# Shaping a minibinder against a DUF2281 domain-containing protein

The target is a bacterial DUF2281 domain-containing protein.

Target sequence: MTPIETEILTSLNELDAMVRSIATADPKPDLLLMFSRLDQLTAQLPPTSDASLMHYMHKKSYEKARLWLQGREAENQRGSCRH

Starting binder sequence: SSFADALYDYIPESADNIVIAYVLLYLVVYLGIITIDEGVEVADKILEKYKGSEISEKLYEQLKNILDQIKDSEDEKEKLDLIEAAVELLFDNQ

Backbone model:
């Protein structure tokens, strides 16, 4: 994994934790700052980056991007229910 | 559910645009925190809130059509793909 991809994965793991805490956290998480950070990181992806990762990050499909970065792209392709 | 209610109350205070609202909705649904049907209900409410202020009539009709397709689908993968398409549509019209 490249340094930029490592930074993206770290931020996506943090986003996951922040999202899961919305109903209970006080203060509520600042997701706008996290989305802004992810935009900045997306812009730093080299044009030679994997096409799926580029697509997921530019279209803001962040859970698919996280799964791809974890080597779990197959889960993005299955069409199974998420529980 | 209480999470869906909390999410709906949270979004207007923390997300000033519909793109961020729908990105968050898709993420919450994809993670399985709320059901797709609950997510679509929240998406409908958010769409009506922004109708006359931040989105064009054309974009509103396109989004409403996608949400209606989700409600009519019986395929969970298709529903998730349609939610993603709604987010992509909003992003492309930003």
């Amino acid at each position: 994994m490249t340094p930029i991809e490592t930074e993206i994965l770290t931020s996506l793991n943090e986003l996951d934790a922040m999202v899961r805490s919305i109903a209970t956290a006080d203060p509520k998480p600042d997701l706008l700052l996290m989305f802004s950070r992810l935009d900045q990181l997306t812009a730093q992806l080299p044009p030679t980056s994997d096409a799926s990762l580029m697509h997921y990050m530019h279209k803001k499909s962040y859970e698919k991007a996280r799964l791809w970065l974890q080597g779990r792209e197959a889960e993005n392709q299955r069409g199974s229910c998420r529980h | 559910s209480s999470f869906a209610d909390a999410l709906y109350d949270y979004i207007p205070e923390s997300a000033d645009n519909i793109v961020i609202a729908y990105v968050l909705l898709y993420l919450v649904v994809y993670l399985g925190i709320i059901t797709i049907d609950e997510g679509v209900e929240v998406a409908d409410k958010i769409l009506e809130k922004y109708k006359g202020s931040e989105i064009s009539e054309k974009l509103y009709e396109q989004l409403k059509n996608i949400l209606d397709q989700i409600k009519d689908s019986e395929d969970e993968k298709e529903k998730l793909d349609l939610i993603e398409a709604a987010v992509e549509l909003l992003f492309d019209n930003q």

However plausible they seem, the structures and binding effects described here are computed, not measured.

## The binder's second helix and its neighbours

Binder Val28, in helix 2, only grazes target Val19. Suppose Val28Ser is introduced: what happens to binding?

Prediction: Binding decreases sharply, so the starting design remains the running best. No reliable bound arrangement emerges. With so little target contact, valine may matter mainly for the binder's own packing, which small, polar serine could weaken.

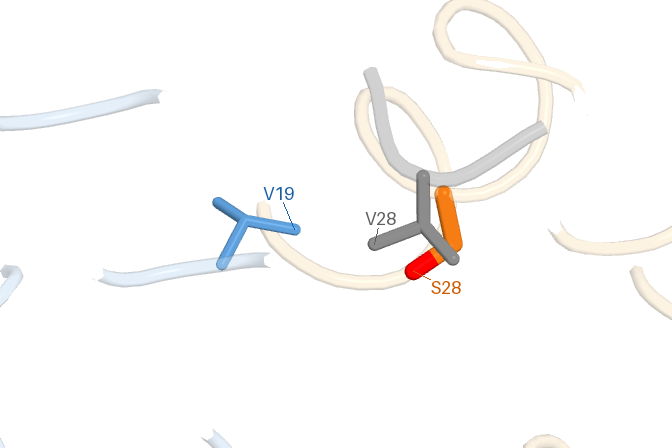
Val28Ser near target Val19, with the old side chain gray, the new one orange and target residues blue. Here and below, any dashes link polar atoms that lie close in one sampled model; a bond that most other predictions lack is treated as absent in the text.

Binder Leu27, in helix 2, rests against target Leu15, Val19 and Glu63, while Glu84, in helix 5, forms a salt bridge with target Lys64. Is combining Leu27Ile and Glu84Gln deleterious to binding?

Prediction: Yes, highly deleterious. The binder cannot be placed with confidence. Isoleucine branches closer to the backbone and glutamine lacks the charge, so either mutation could be responsible.

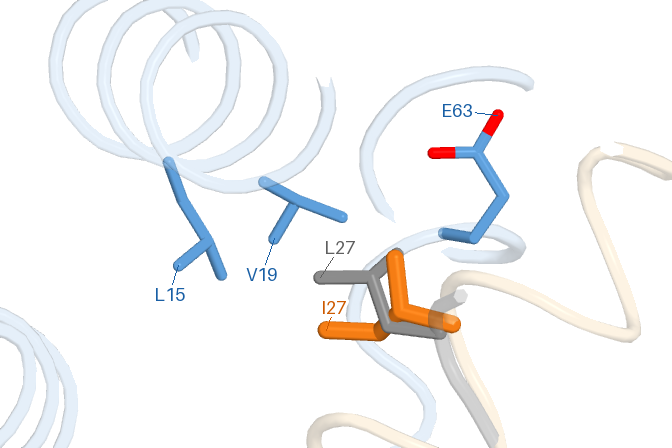
Leu27Ile with target Leu15, Val19 and Glu63.

Binder Val23, in helix 2, nestles among target Phe35, Lys60 and Tyr62. Is binding lower or higher after Val23Tyr?

Prediction: Much lower. No convincing complex forms, probably because tyrosine is too bulky for the space valine fills.

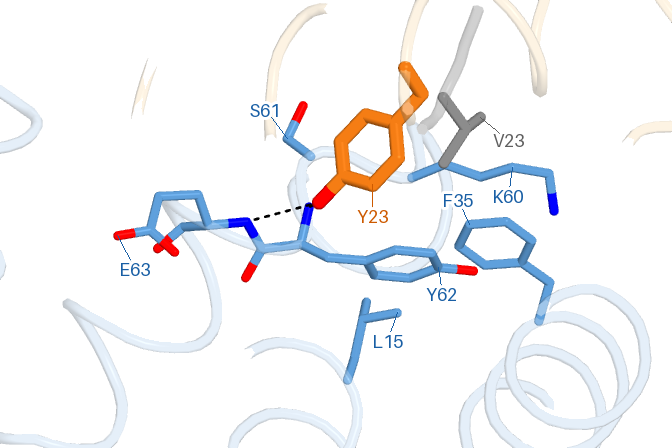
Val23Tyr with target residues including Phe35, Lys60 and Tyr62.

Binder Leu7, in helix 1, brushes target Ile22. Does Leu7His improve binding?

Prediction: No, it makes binding far worse. The binder's position becomes uncertain. A polar ring may disturb the hydrophobic packing that holds helix 1 in place.

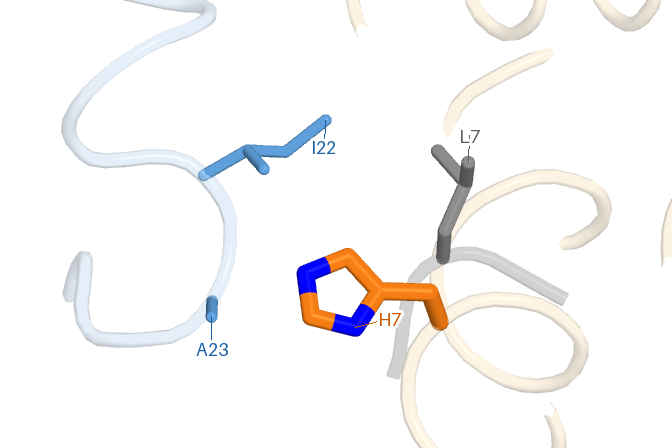
Leu7His with target Ile22 and Ala23.

Binder Leu24, in helix 2, lies against target Ile22 and Leu31. Does the Leu24Val variant gain or lose affinity?

Prediction: It loses affinity. Valine keeps target Leu31 but trades Ile22 for Phe35. Binder Phe3 also loses target Ile22, while binder Val28 settles onto target Val19. Leucine's longer reach seems to suit this hydrophobic patch.

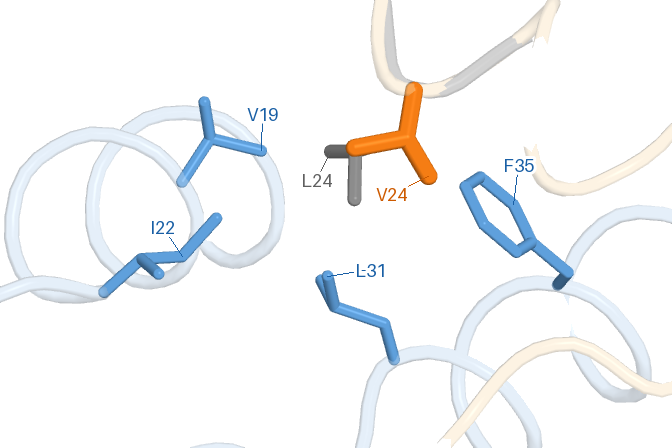
Leu24Val with target Val19, Ile22, Leu31 and Phe35.

## Helix 5 and the target's lysines

Binder Glu88, in helix 5, has no lasting contact with the target. If Glu88Asp were made, would binding suffer?

Prediction: No, binding would improve, and Glu88Asp enters the running best. Aspartate forms a salt bridge with target Lys59. The shorter side chain probably holds the same negative charge in a more useful place.

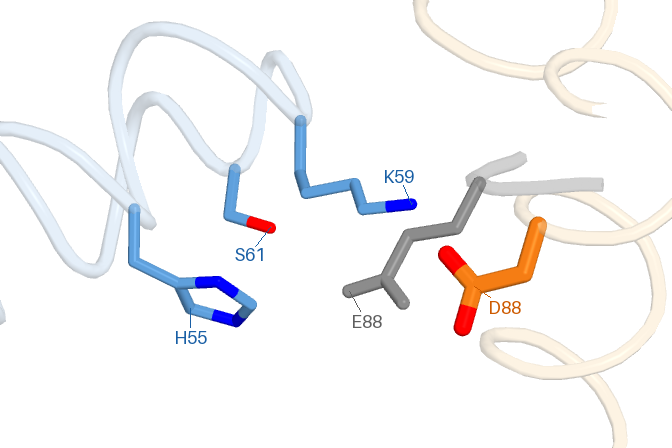
Glu88Asp with target His55, Lys59 and Ser61.

## Helices 1 and 2 of the binder

Binder Val28 sits just within reach of target Val19. Suppose Val28Leu is introduced: what happens to binding?

Prediction: Binding decreases greatly. Leucine and binder Ile33 both meet target Val19, but binder Ala6 loses target Ala23. Since serine also fares poorly, this position seems to need valine's size and shape.

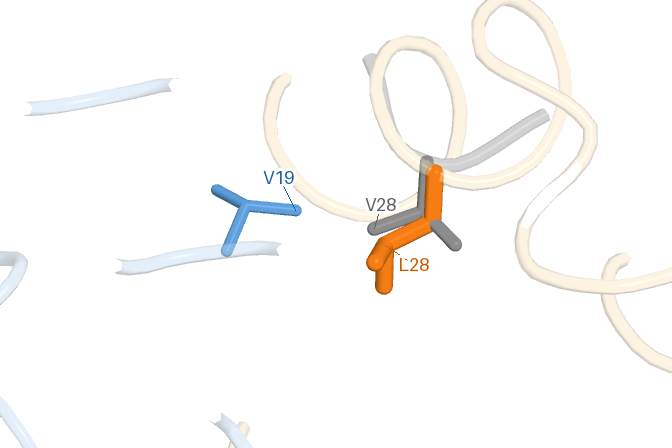
Val28Leu with target Val19.

In binder helix 1, Ala6 touches target Ala23. Binder Tyr10 lies against target Ile22, Lys28 and Leu31 and hydrogen-bonds to the backbone of Pro29 and Leu31. Is combining Ala6Phe and Tyr10Phe deleterious to binding?

Prediction: Yes, strongly so. Phe6 adds contacts with target Ile22 and Lys28, while Phe10 keeps the ring's contacts without the hydrogen bonds. Binder Val23 loses target Phe35, and binder Ile33 gains target Val19. The missing hydroxyl, the added bulk or both may be responsible.

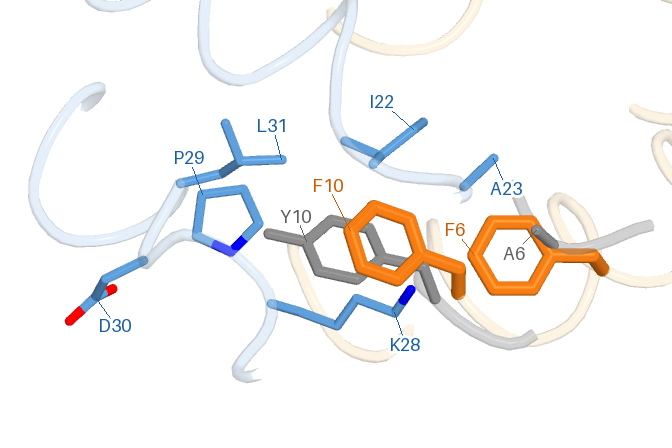
Ala6Phe and Tyr10Phe with target Ile22, Ala23 and Lys28 through Leu31.

Binder Leu31, in helix 2, leans on target Glu63. Is binding lower or higher after Leu31Ala?

Prediction: Far lower. Alanine only skims target Arg20, Glu63 and Arg82, so it probably leaves a gap where leucine makes close contact.

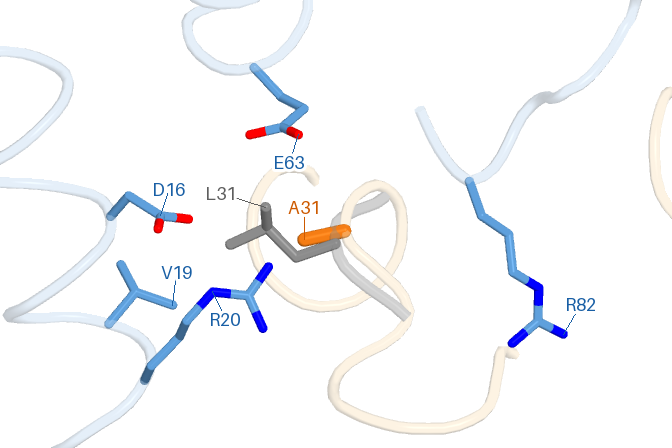
Leu31Ala with target residues including Arg20, Glu63 and Arg82.

Binder Phe3, in helix 1, covers target Ile22 and Ala23. Does Phe3Leu improve binding?

Prediction: No, it makes binding much worse. Leucine retains only target Ala23, although binder Leu7 and Ile33 gain target Ile22 and Val19, respectively. A broad aromatic ring may fit this surface better.

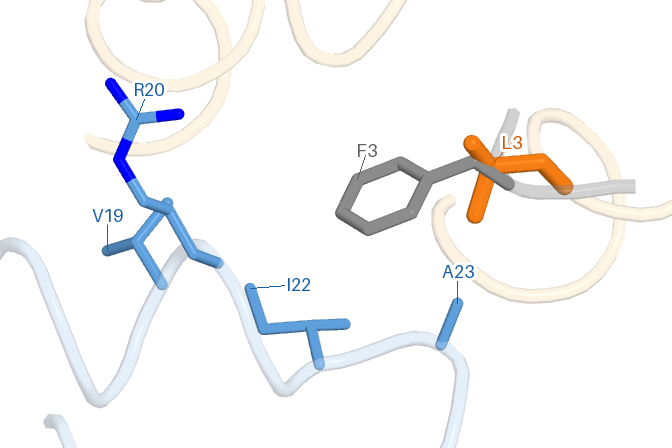
Phe3Leu with target Val19, Arg20, Ile22 and Ala23.

## Helix 5 and the binder's loops

Binder Phe91, in helix 5, rests on target Lys59 and Lys60. Does the Phe91Val variant gain or lose affinity?

Prediction: It gains affinity, and Phe91Val joins Glu88Asp in the running best. Valine keeps only target Lys60, and binder Phe3 loses target Ile22. These contacts do not explain the gain.

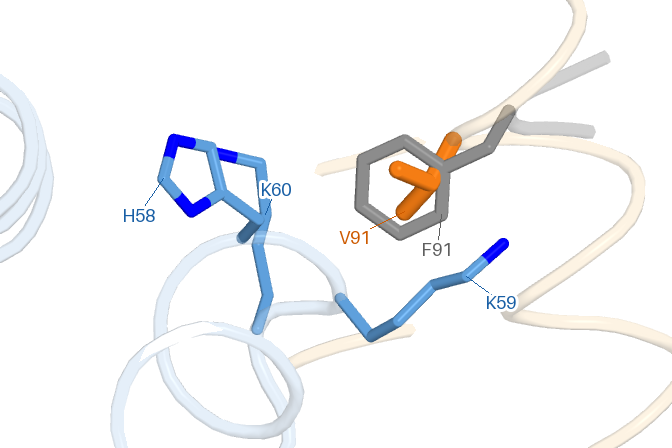
Phe91Val with target His58, Lys59 and Lys60.

Binder Leu80, also in helix 5, makes no consistent contact with the target. If Leu80Met were made, would binding suffer?

Prediction: No, it would hold roughly steady, and the running best keeps leucine. Methionine just reaches target Arg82. Exchanging similar hydrophobic side chains here probably changes little.

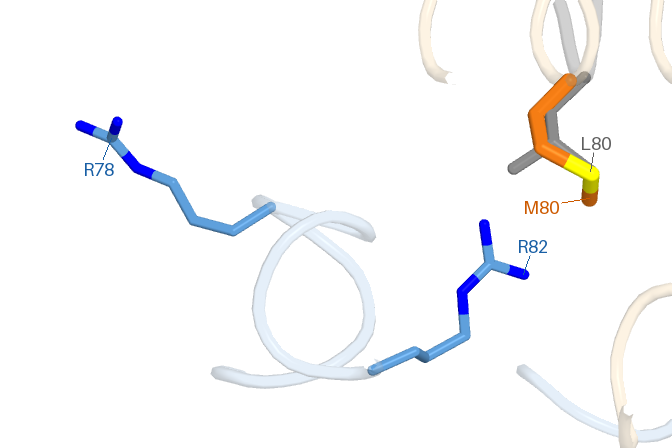
Leu80Met with target Arg78 and Arg82.

Binder Asp16, in the loop before helix 2, lightly touches target Leu32. Suppose Asp16Leu is introduced: what happens to binding?

Prediction: Binding increases, and Asp16Leu is carried forward. Leucine sits firmly against target Leu32, although binder Leu24 loses target Phe35. A nonpolar side chain is likely a better neighbour for Leu32 than a carboxylate that prefers water.

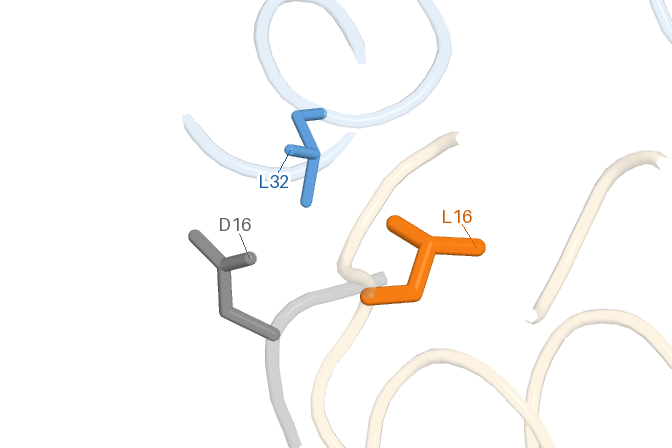
Asp16Leu with target Leu32.

Binder Glu84, in helix 5, pairs its charge with target Lys64. Is Glu84Asp deleterious to binding?

Prediction: Yes, severely. The salt bridge survives, so the contacts leave the loss unexplained. Glutamate's extra length may allow better geometry. Notice that the same substitution is favored at binder position 88.

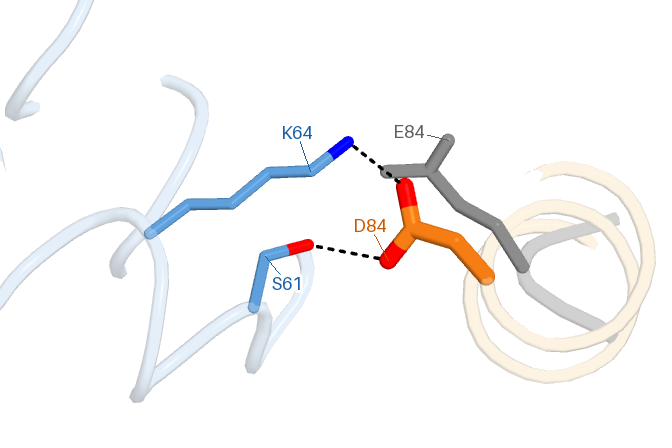
Glu84Asp with target Ser61 and Lys64.

Binder Ile34, in the loop after helix 2, makes glancing contact with target Arg82. Is binding lower or higher after Ile34Asp?

Prediction: Much lower. Despite the nearby positive charge, no dependable complex emerges. Isoleucine may help seal the binder's hydrophobic core, where a charge would be costly.

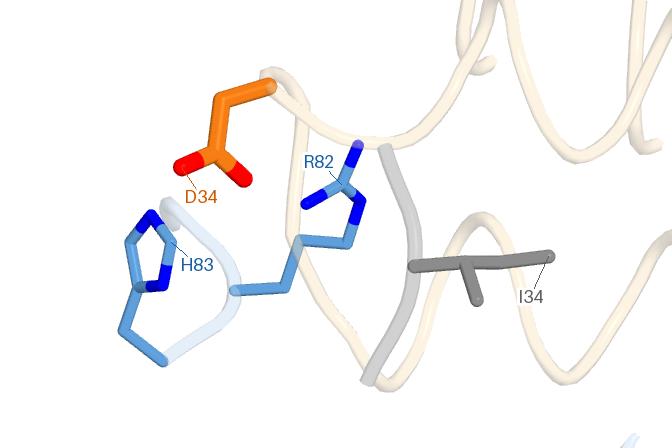
Ile34Asp, overlaid on the earlier design's pose, with target Arg82 and His83.

## Along helix 2

Binder Val29 has only faint contact with target Arg82. Does Val29Gln improve binding?

Prediction: No, it makes binding far worse. The bound arrangement is no longer well defined. The longer, polar glutamine may unsettle packing within the binder.

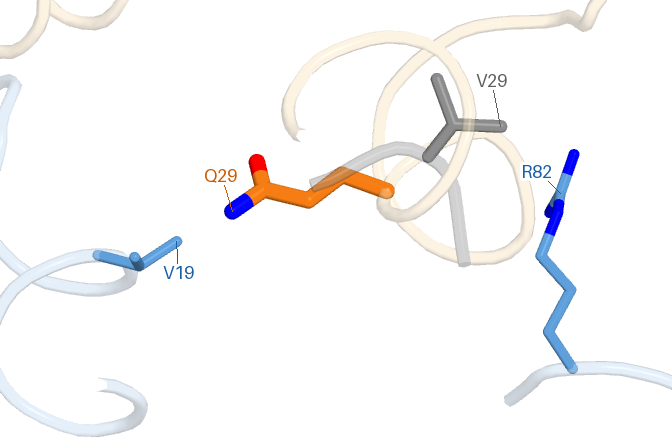
Val29Gln, overlaid on the earlier design's pose, with target Val19 and Arg82.

Binder Ile20 touches target Phe35, and binder Tyr30 lies across target Glu63 and Lys64. Does the variant with Ile20Asn and Tyr30Gln gain or lose affinity?

Prediction: It gains affinity, and both mutations enter the running best. Asn20 keeps target Phe35, while Gln30 keeps only Glu63. Binder Leu16 and Leu24 gain target Phe35, binder Val19 gains target Lys60, and binder Leu31 loses target Glu63. Helix 2 may seat more favorably, but neither mutation can be credited alone.

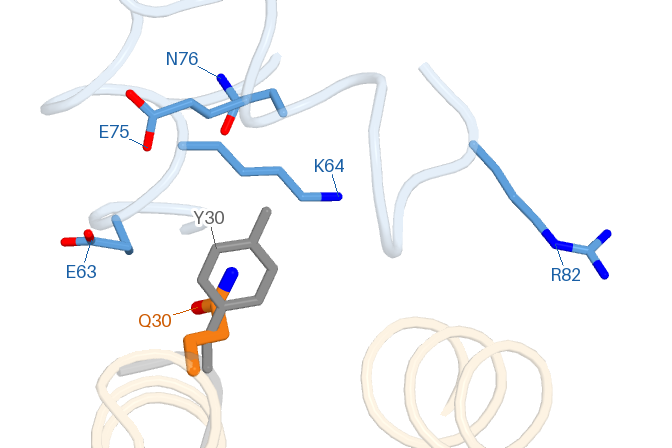
Tyr30Gln with target residues including Glu63 and Lys64.

## The whole interface

The overall best design carries Asp16Leu, Ile20Asn, Tyr30Gln, Glu88Asp and Phe91Val. It is predicted to bind far better than the starting design, with a confidently modelled interface.

Final binder sequence: SSFADALYDYIPESALNIVNAYVLLYLVVQLGIITIDEGVEVADKILEKYKGSEISEKLYEQLKNILDQIKDSEDEKEKLDLIEAAVDLLVDNQ

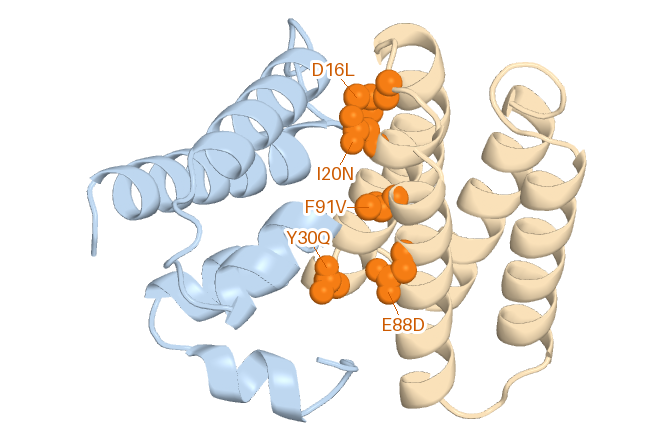
The final complex, with the target pale blue, the binder pale orange and side chains that differ from the start as orange spheres.

The predictions favor a closely fitted hydrophobic centre: binder Val23, Leu24 and Leu27 against the target surface formed by Leu15, Val19, Ile22, Leu31, Phe35 and Tyr62. Leucine at binder position 16 extends this patch to target Leu32, and leucine is preferred to alanine at binder position 31. On helix 1, they favor aromatic Phe3 and the pairing of small Ala6 with Tyr10, whose hydroxyl can reach the target's backbone.

Around that centre, they favor acidic residues facing the target's lysines: binder Glu84 for Lys64 and Asp92 for Lys59. Aspartate is also preferred at binder position 88, although its salt bridge is absent from the final model. Valine suits position 91, beside target Lys59 and Lys60, and polar Asn20 and Gln30 are favored as a pair.

The predictions argue against tyrosine's bulk at binder position 23, shorter side chains at 24, 31 or 84, and resizing Val28. They also disfavor polar or charged replacements for binder Leu7, Val28, Val29 and Ile34, which scarcely meet the target but may hold the binding surface in shape.